Scientist: What is the target?

Colleague: A portion of kalirin. The site spans several strands and nearby loops and helices, mixing hydrophobic and charged side chains.

Scientist: The target sequence is MNVPKRANDAMHLSMLEGVEENLAEYGDVLLQDNFTVWDPKQIIKKGRDRHLFLFDVCLIFSKEVKDSNGKSKYIFKFKLMIAEINVTEHIEGDETKFALWTGRAPISDYRIILKVEKPCFSSKSIQ

My starting design, an 82-residue minibinder, is PEEEESDRDERIRKKRRFLRAIRMTKLRLRRMLWALAANGNTDAHIIRFLRLAFSSRSYVYNDNDDDDDDEEDRLERALEAQ

Co-folded model of the target and the binder:
């Protein structure tokens, strides 16, 4: 079943909970996808699965959980404002990783490591 | 190894697509800000949008492990409650 991108984005956005501001003020969803994220502000330093929503103004990190019907729900964790972040595209040892950081080079105030997950998150687990 | 290499190439392609989108979005925001500075006159809607976009606040997320329910997070929460 092929759902147009716009309809799919709207469906996922309706399942995004915990955002304090009106999502319409963030503009359109440009992309969304799953990543493993290492966040230095977490007490336990480990990679966590996150679903990311890229808007015109910010990047929202969420946790996907399944409800009792098996439908996905997205719980807001934090956001990064696009205007404030910088990208490090290459991480030694793993070409599927990258970093997002804030601050002034060469010093970063906050640096997150991300790793790209496989693209078809749910369609291969049919049944 | 061919399946593993193909999967890795796809993940690298998705990484590049995502990073390009971030970079282009950042560039669009800067272009809008530059246009505002150059013209000095624009809608209140556009001004509000740019203020939202250039706010430097990342939201503080959960120090309470309700949202990360794996065993290690639960153990750390238990230790902190001591």
């Amino acid at each position: 079943m092929n759902v147009p991108k716009r309809a799919n984005d709207a469906m996922h956005l309706s399942m995004l909970e915990g955002v304090e501001e009106n999502l319409a003020e963030y503009g359109d969803v440009l992309l969304q996808d799953n990543f493993t994220v290492w966040d230095p502000k977490q007490i336990i330093k480990k990679g966590r699965d996150r679903h990311l929503f890229l808007f015109d103004v910010c990047l929202i990190f969420s946790k996907e959980v399944k409800d009792s019907n098996g439908k996905s729900k997205y719980i807001f964790k934090f956001k990064l404002m696009i205007a404030e972040i910088n990208v490090t595209e290459h991480i030694e040892g793993d070409e599927t990783k990258f970093a997002l950081w804030t601050g002034r080079a060469p010093i970063s105030d906050y640096r997150i490591i991300l790793k790209v997950e496989k693209p078809c998150f749910s369609s291969k687990s049919i049944q | 190894p061919e399946e593993e290499e193909s999967d890795r190439d796809e993940r690298i392609r998705k990484k590049r697509r995502f990073l390009r989108a971030i970079r282009m979005t950042k560039l669009r925001l800067r272009r809008m800000l530059w246009a505002l500075a150059a013209n000095g006159n624009t809608d209140a809607h556009i001004i509000r949008f740019l203020r939202l976009a250039f706010s430097s606040r990342s939201y503080v997320y959960n120090d309470n492990d309700d949202d990360d329910d794996d065993e290690e997070d639960r153990l750390e929460r238990a230790l902190e409650a001591q």

Colleague: All the structures and mutation effects here come from computational prediction, not measurement.

Scientist: Compare the binder's Arg17Ala+Asp68Asn variant with that baseline: which is predicted to bind more tightly?

Colleague: Neither; they look equivalent. Position 17 only grazes target Leu31 either way. Neutral Asn68 gives up salt bridges to target Arg48 and Lys77, which seem dispensable.

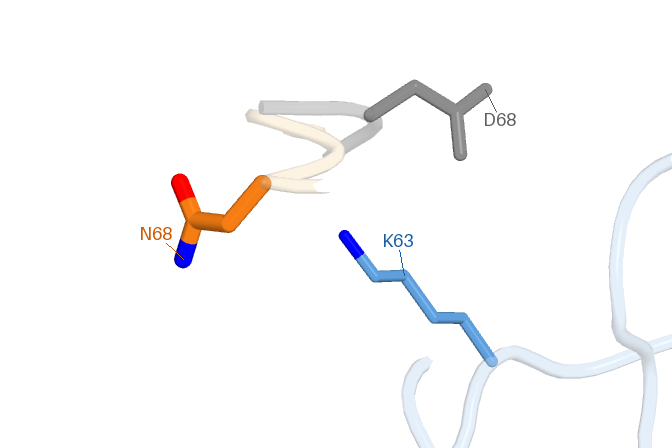
Asp68Asn near target Lys63, with the old binder overlaid on the new pose; old side chains are gray, new ones orange and target residues blue. Only one of the repeated predictions is pictured each time, with dashes for its possible hydrogen bonds; the text goes by what most predictions agree on, which may be fewer bonds.

Scientist: Would ordering Glu10Phe+Asp67Ile+Asp73Trp give me a better binder?

Colleague: No, a predicted equivalent. Phe10 gains packing against target Pro119, while the aspartates' salt bridges to target Lys77 and Arg48 disappear. These changes may be minor or may cancel.

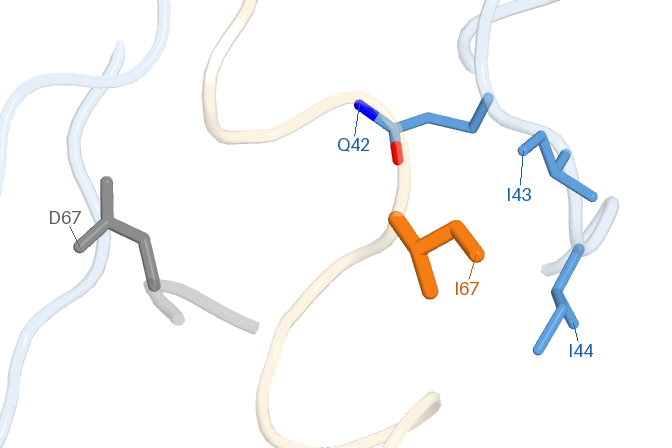
Asp67Ile with target Gln42, Ile43 and Ile44, the old binder overlaid on the new pose.

Scientist: What does Glu10Met+Leu19Ile+Leu52Gln do to affinity?

Colleague: Nothing meaningful in the prediction. Met10 finds no steady partner, and Ile19 keeps leucine's contacts with target Val87, Glu89 and Phe98. Polar Gln52 only brushes target Glu25 and Tyr26, where leucine packs.

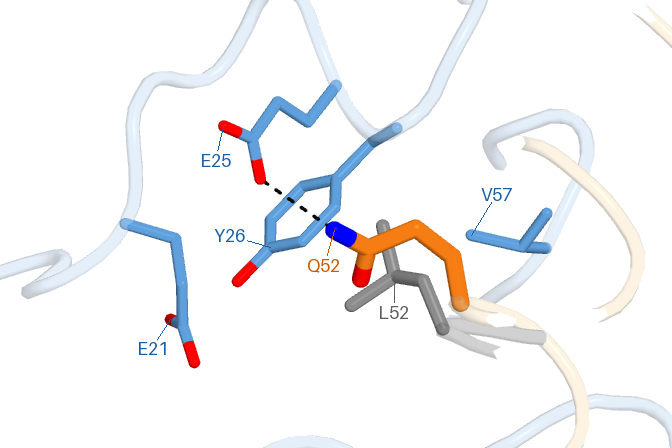
Leu52Gln with target Glu21, Glu25, Tyr26 and Val57.

Scientist: How does Phe49Leu+Tyr59Val+Asp63Pro compare with the baseline?

Colleague: It is predicted to bind more tightly and becomes the baseline. Leu49 keeps the second helix against target Asp56 and Val57, and Pro63 hardly reaches the target. In the binder's strand, Tyr59 skims target Phe78 and Lys79, whereas Val59 nestles against target Leu80 and Tyr110. Valine suits strands and may fit better, though its effect isn't isolated.

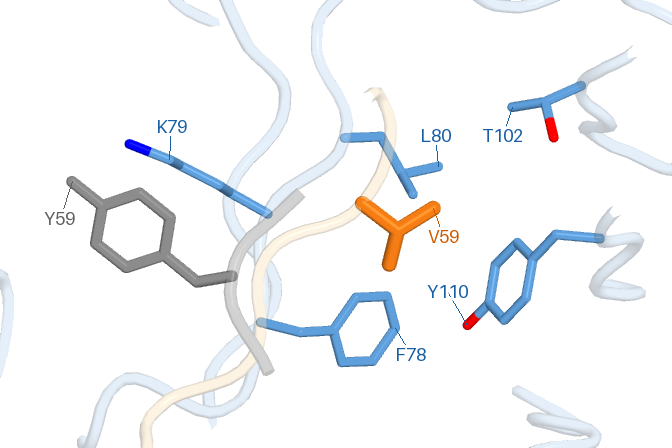
Tyr59Val with target Phe78, Lys79, Leu80 and Tyr110, the old binder overlaid on the new pose.

Scientist: Would Phe18Met+Arg77Met be an improvement?

Colleague: Yes, a better binder by prediction, so both mutations carry forward. In the first helix, Phe18 contacts target Phe35, Leu52 and Leu59, while flexible Met18 lies against target Leu31 and Phe35. In the last helix, position 77 shifts from target Ile43 to Ile44. Either methionine could suit its hydrophobic neighbours better.

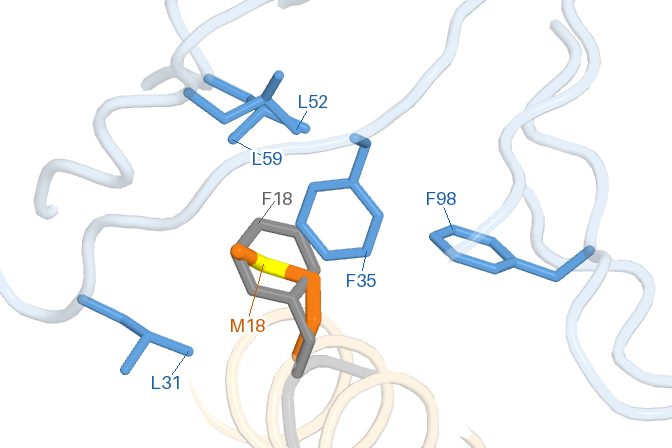
Phe18Met with target Leu31, Phe35, Leu52, Leu59 and Phe98.

Scientist: What is the effect of Lys14Arg+His45Arg?

Colleague: Predicted affinity holds steady. Arg14 preserves the salt bridge to target Asp33 and swaps backbone hydrogen bond partners, so either positive residue seems to serve. Position 45 has no lasting contact either way.

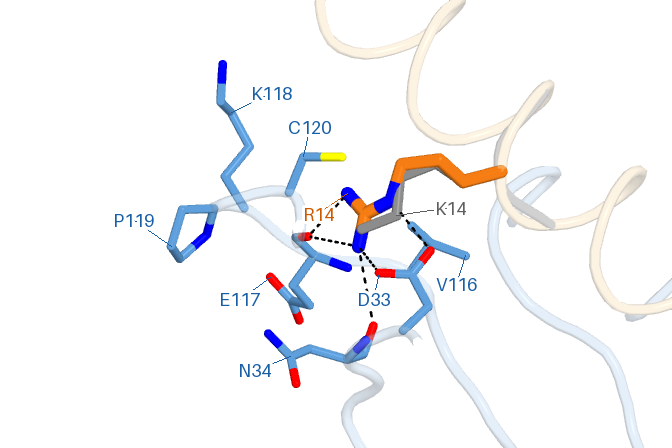
Lys14Arg with target Asp33, Asn34 and the Val116 to Cys120 loop.

Scientist: Which binds more tightly, Thr25Leu+Met77Arg or the baseline?

Colleague: The baseline, in the prediction. Leu25 adds target Leu54 to threonine's partners, Leu30, Asp56 and Ile82. Arg77 touches target Ile43 as well as Ile44. Those contacts don't explain the loss; crowding at 25 or the restored charge at 77 might.

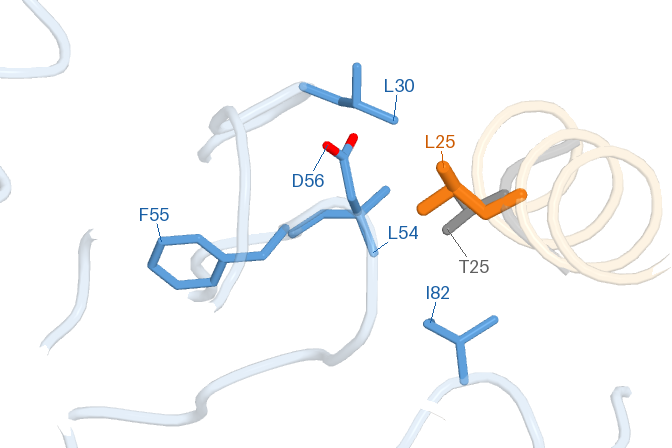
Thr25Leu with target Leu30, Leu54, Asp56 and Ile82.

Scientist: Should I order Arg28Phe+Ala53Trp+Asp65Ser?

Colleague: No, it is predicted to be far worse. Phe28 loses the salt bridge to target Asp56, and Ser65 reduces the one with target Lys77 to a hydrogen bond. Ala53 sits against target Val57, but tryptophan contacts target Ala83 instead, perhaps for lack of room. Any of these could contribute.

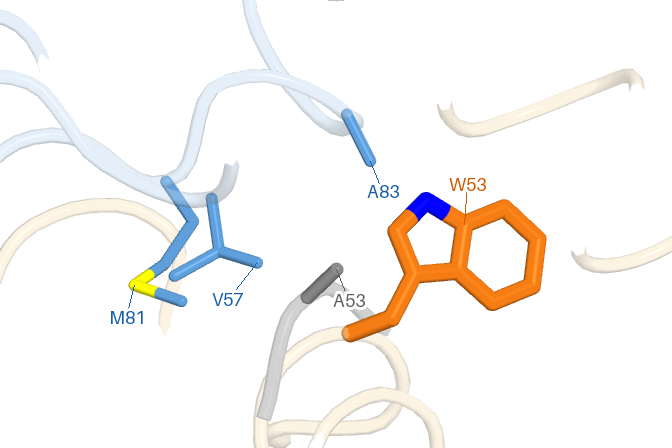
Ala53Trp with target Val57, Met81 and Ala83.

Scientist: What does Lys14Arg+Asp69Glu do?

Colleague: It leaves computed affinity about level. Arg14 again pairs with target Asp33. The longer Glu69 keeps salt bridges to target Arg50 and Lys63 and adds Arg48 and Lys77, but such exposed pairs often yield little because water competes.

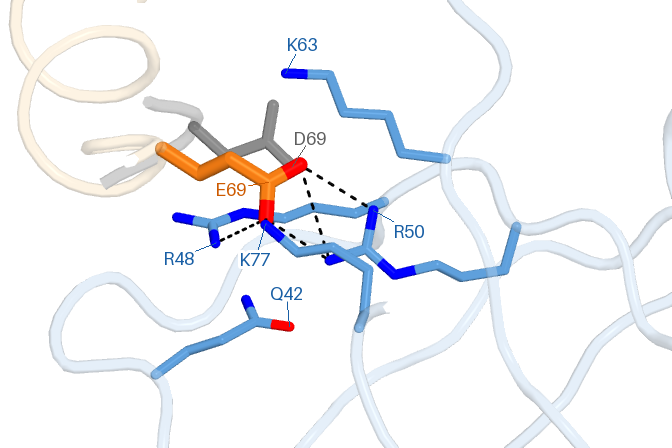
Asp69Glu with target Arg48, Arg50, Lys63 and Lys77.

Scientist: How does Lys15Ala+Leu19Ala+Asp68Glu compare?

Colleague: Its predicted binding matches the baseline's. Ala15 loses hydrogen bonds to the target backbone at Glu89, Glu95 and Lys97, Ala19 loses target Val87, and position 68 stays marginal. Binder Met18 gains target Leu54 and Phe98, which may compensate.

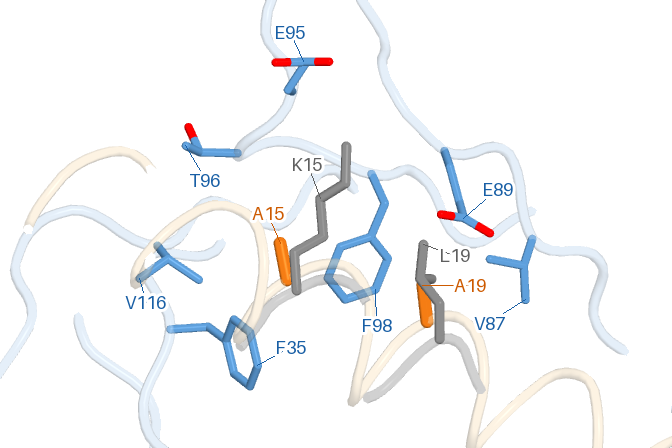
Lys15Ala+Leu19Ala with target Val87, Glu89, Glu95, Thr96 and Phe98.

Scientist: Would Arg11Leu+Val60Gln+Asp70Trp give me a better binder?

Colleague: No, an equivalent one is expected. Leu11 removes a positive charge near target Lys115 and keeps most of arginine's packing. Gln60 retains the backbone hydrogen bond with target Lys79, which needs no particular side chain. Trp70 drops the salt bridge to target Arg48.

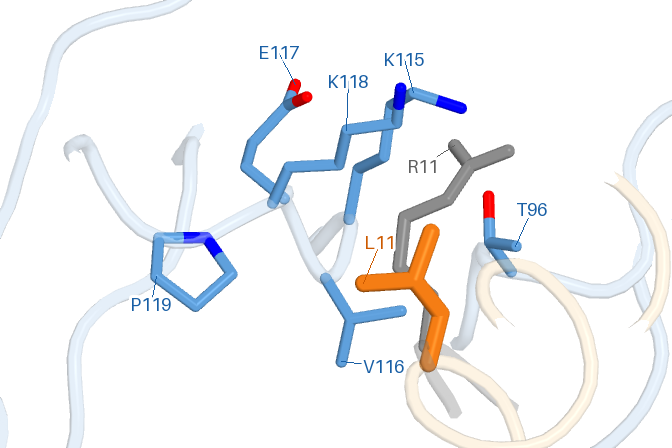
Arg11Leu with target Thr96 and Lys115 through Pro119.

Scientist: What happens to affinity with Arg23Asn+Leu29Lys+Tyr61Met?

Colleague: It falls sharply in the prediction, and the binder has no reliable placement, so only the old contacts can guide us. Arg23 pairs with target Glu89, Leu29 rests on target Val57, Ile82 and Ala83, and Tyr61 lies against target Phe78 and Tyr110. A charge on Leu29's hydrophobic patch is a plausible cause, as is losing the ring or the salt bridge.

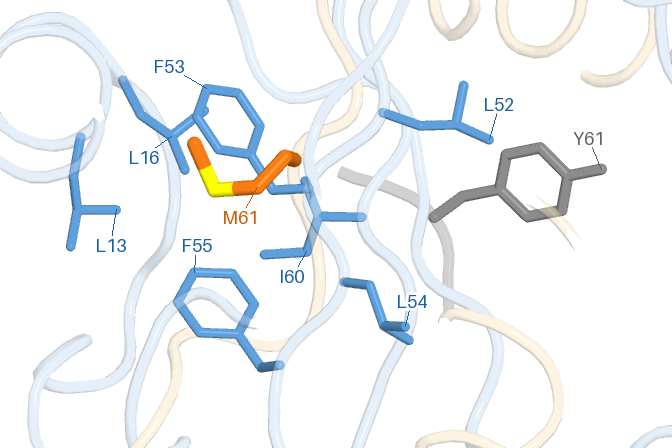
Tyr61Met, with the variant overlaid on the earlier design's pose, near target Leu13, Leu16, Phe53 and Phe55.

Scientist: Which is tighter, Arg16Gln+Leu19Ile or the baseline?

Colleague: Neither, as modelled. Gln16 gives up a salt bridge to target Glu89, apparently a spare one, and Ile19 again preserves leucine's contacts.

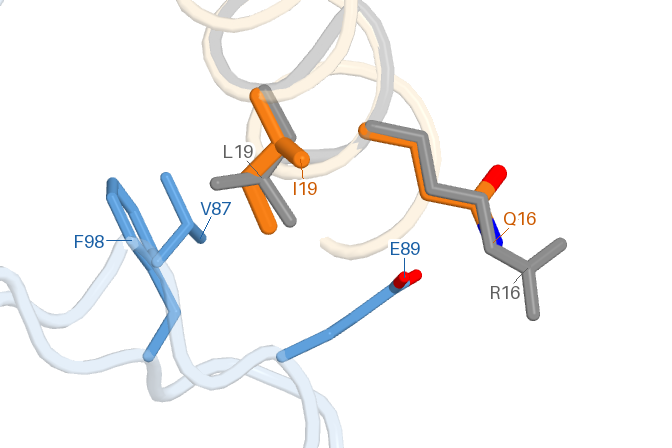
Arg16Gln+Leu19Ile with target Val87, Glu89 and Phe98.

Scientist: Would ordering Leu19Ala+Phe54Ile+Asp70Glu help?

Colleague: No, it is a worse binder by prediction. Ala19 loses target Val87, Ile54 loses target Ala83, and Glu70 loses target Arg48. Earlier variants tolerate Leu19Ala and the loss of Asp70, so suspicion falls on replacing the Phe54 ring, or on the combination.

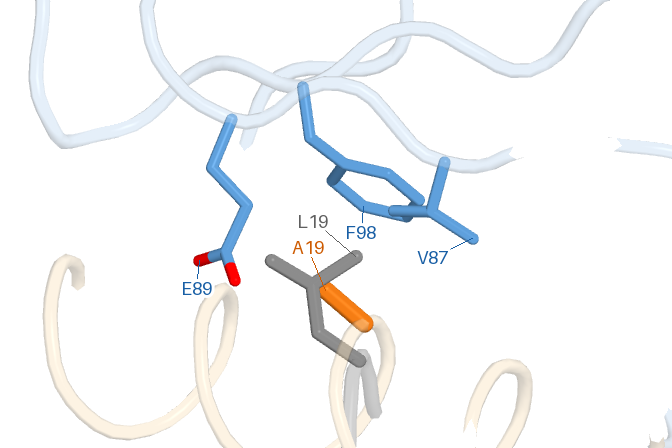
Leu19Ala with target Val87, Glu89 and Phe98.

Scientist: What does Arg11Lys+Leu19Val do to affinity?

Colleague: Nothing appreciable is predicted. Lys11 keeps arginine's packing and adds a hydrogen bond to the backbone of target Glu117. Val19, though smaller, reaches the same partners as leucine.

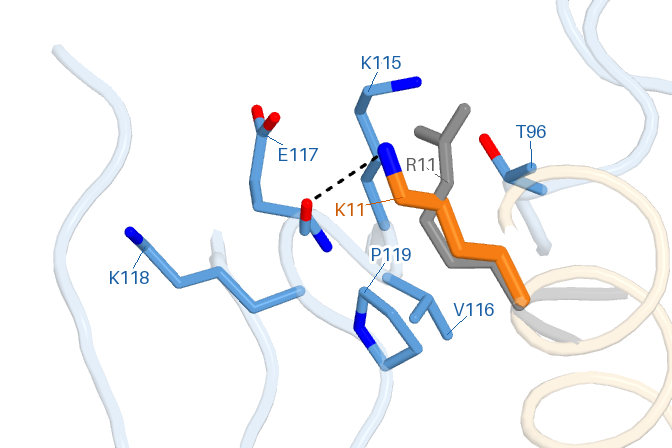
Arg11Lys with target Thr96 and Lys115 through Pro119.

Scientist: How does Thr25Val+Leu29Ser+Asn62Thr stand against the baseline?

Colleague: The baseline is predicted to bind far more tightly. Val25 loses target Leu30, and small, polar Ser29 abandons target Val57, Ile82 and Ala83. Thr62 loses hydrogen bonds to the backbone of target Phe76 and Lys77. Both Leu29 replacements accompany large drops, which suggests it is an anchor, though it never changes alone.

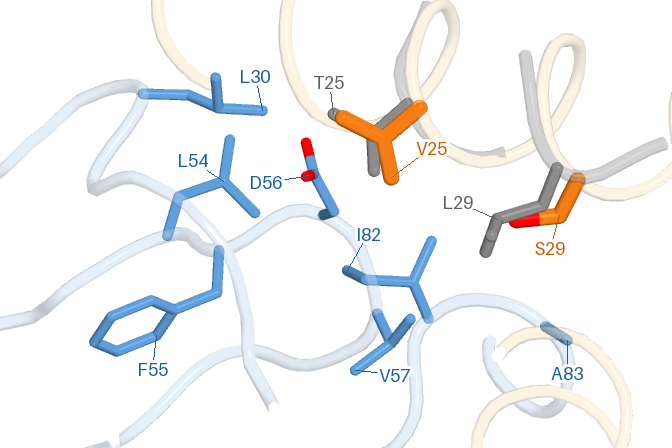
Thr25Val+Leu29Ser with target Leu30, Asp56, Val57, Ile82 and Ala83.

Scientist: Would Met18Phe+Thr25Leu be worth ordering?

Colleague: No, weaker binding is expected. Phe18 gives up target Leu31 but reaches target Leu52, Leu54, Leu59 and Phe98, and Leu25 trades target Ile82 for Leu54. Between them, binder Ile22 loses target Ile82 and Leu100, so the added bulk may unseat the helix.

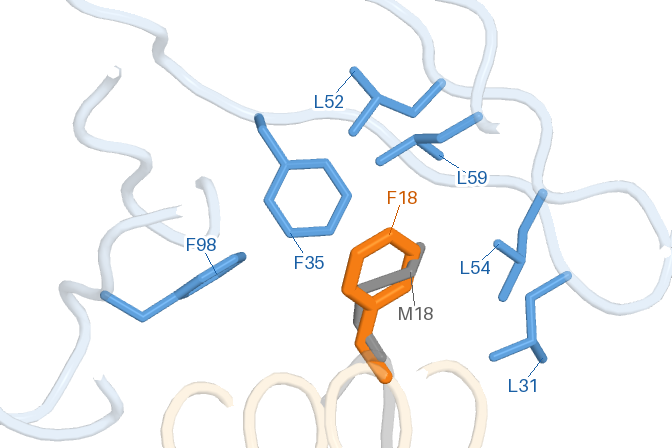
Met18Phe with target Leu31, Phe35, Leu52, Leu54, Leu59 and Phe98.

Scientist: What effect does Tyr61Phe+Asp67Tyr have?

Colleague: Predicted affinity is about unchanged. Phe61 loses hydrogen bonds to target Asp39 and Tyr110 but still lies against target Lys41, Phe78 and Tyr110. Tyr67 gains target Val65, Lys73 and Ile75, where aspartate only brushes Lys77. The hydroxyl at 61 looks optional, unless those gains mask its loss.

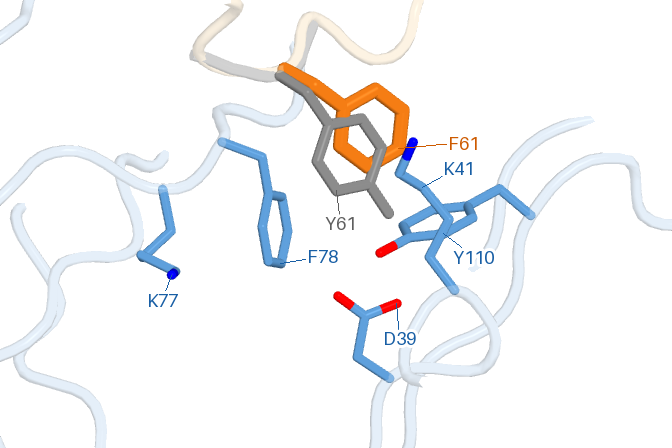
Tyr61Phe with target Asp39, Lys41, Phe78 and Tyr110.

Scientist: Which binds more tightly, Leu19Val+Ala53Val or the baseline?

Colleague: The baseline, according to the prediction. Both valines keep the old partners: target Val87, Glu89 and Phe98 for position 19, and target Val57 for 53. Since Leu19Val is tolerated earlier, Ala53Val is the likelier cause. As with tryptophan, space may be short there.

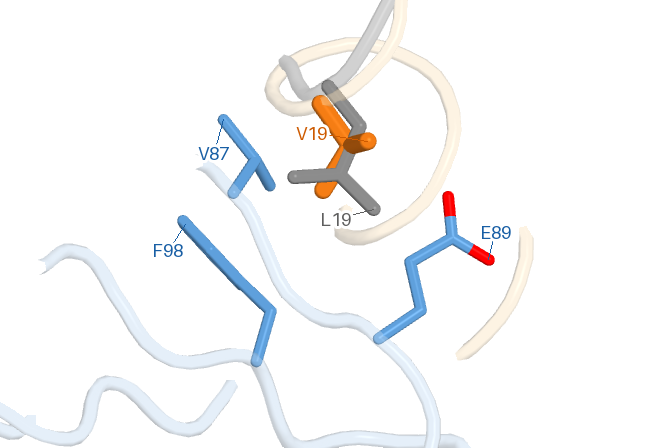
Leu19Val with target Val87, Glu89 and Phe98.

Scientist: Which design comes out best overall?

Colleague: The one carrying Phe18Met+Phe49Leu+Tyr59Val+Asp63Pro+Arg77Met, predicted with a confident interface and tighter binding than the start: PEEEESDRDERIRKKRRMLRAIRMTKLRLRRMLWALAANGNTDAHIIRLLRLAFSSRSVVYNPNDDDDDDEEDRLEMALEAQ

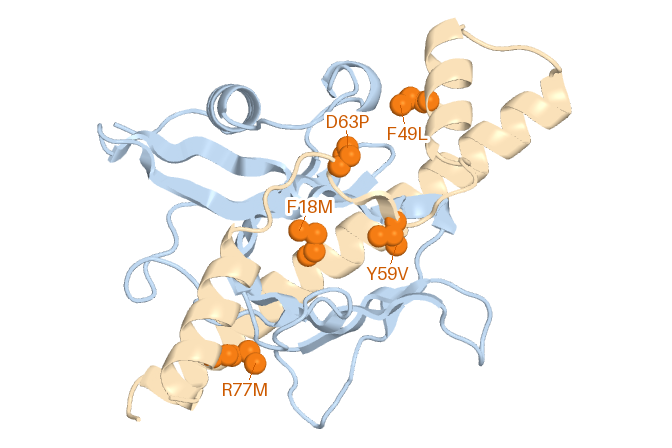
The final complex, with the target pale blue, the binder pale orange and side chains that differ from the start as orange spheres.

Scientist: So what does this target want from a binder?

Colleague: The predictions favor a snug hydrophobic fit, though every variant combines mutations, so single preferences are inferences. On the binder's first helix, that means Met18 against target Leu31 and Phe35, Ile22 against target Leu100, a compact Thr25, and Leu29 on the target's Val57, Ile82 and Ala83 patch. Beside these, they favor Leu49, a small Ala53 and an aromatic Phase54-like ring at 54.

They also favor a binder strand paired with the target's Lys77 to Met81 backbone, with valine at 59, a ring at 61 and Asn62, plus Met77 on target Ile44. Binder Arg23, Arg28 and Asp65 are prudent to keep for their salt bridges, while positions 11 and 19 and much of the acidic tail tolerate change. Avoid polar residues at 29, extra bulk at 25 or 53, and adding contacts merely for their own sake.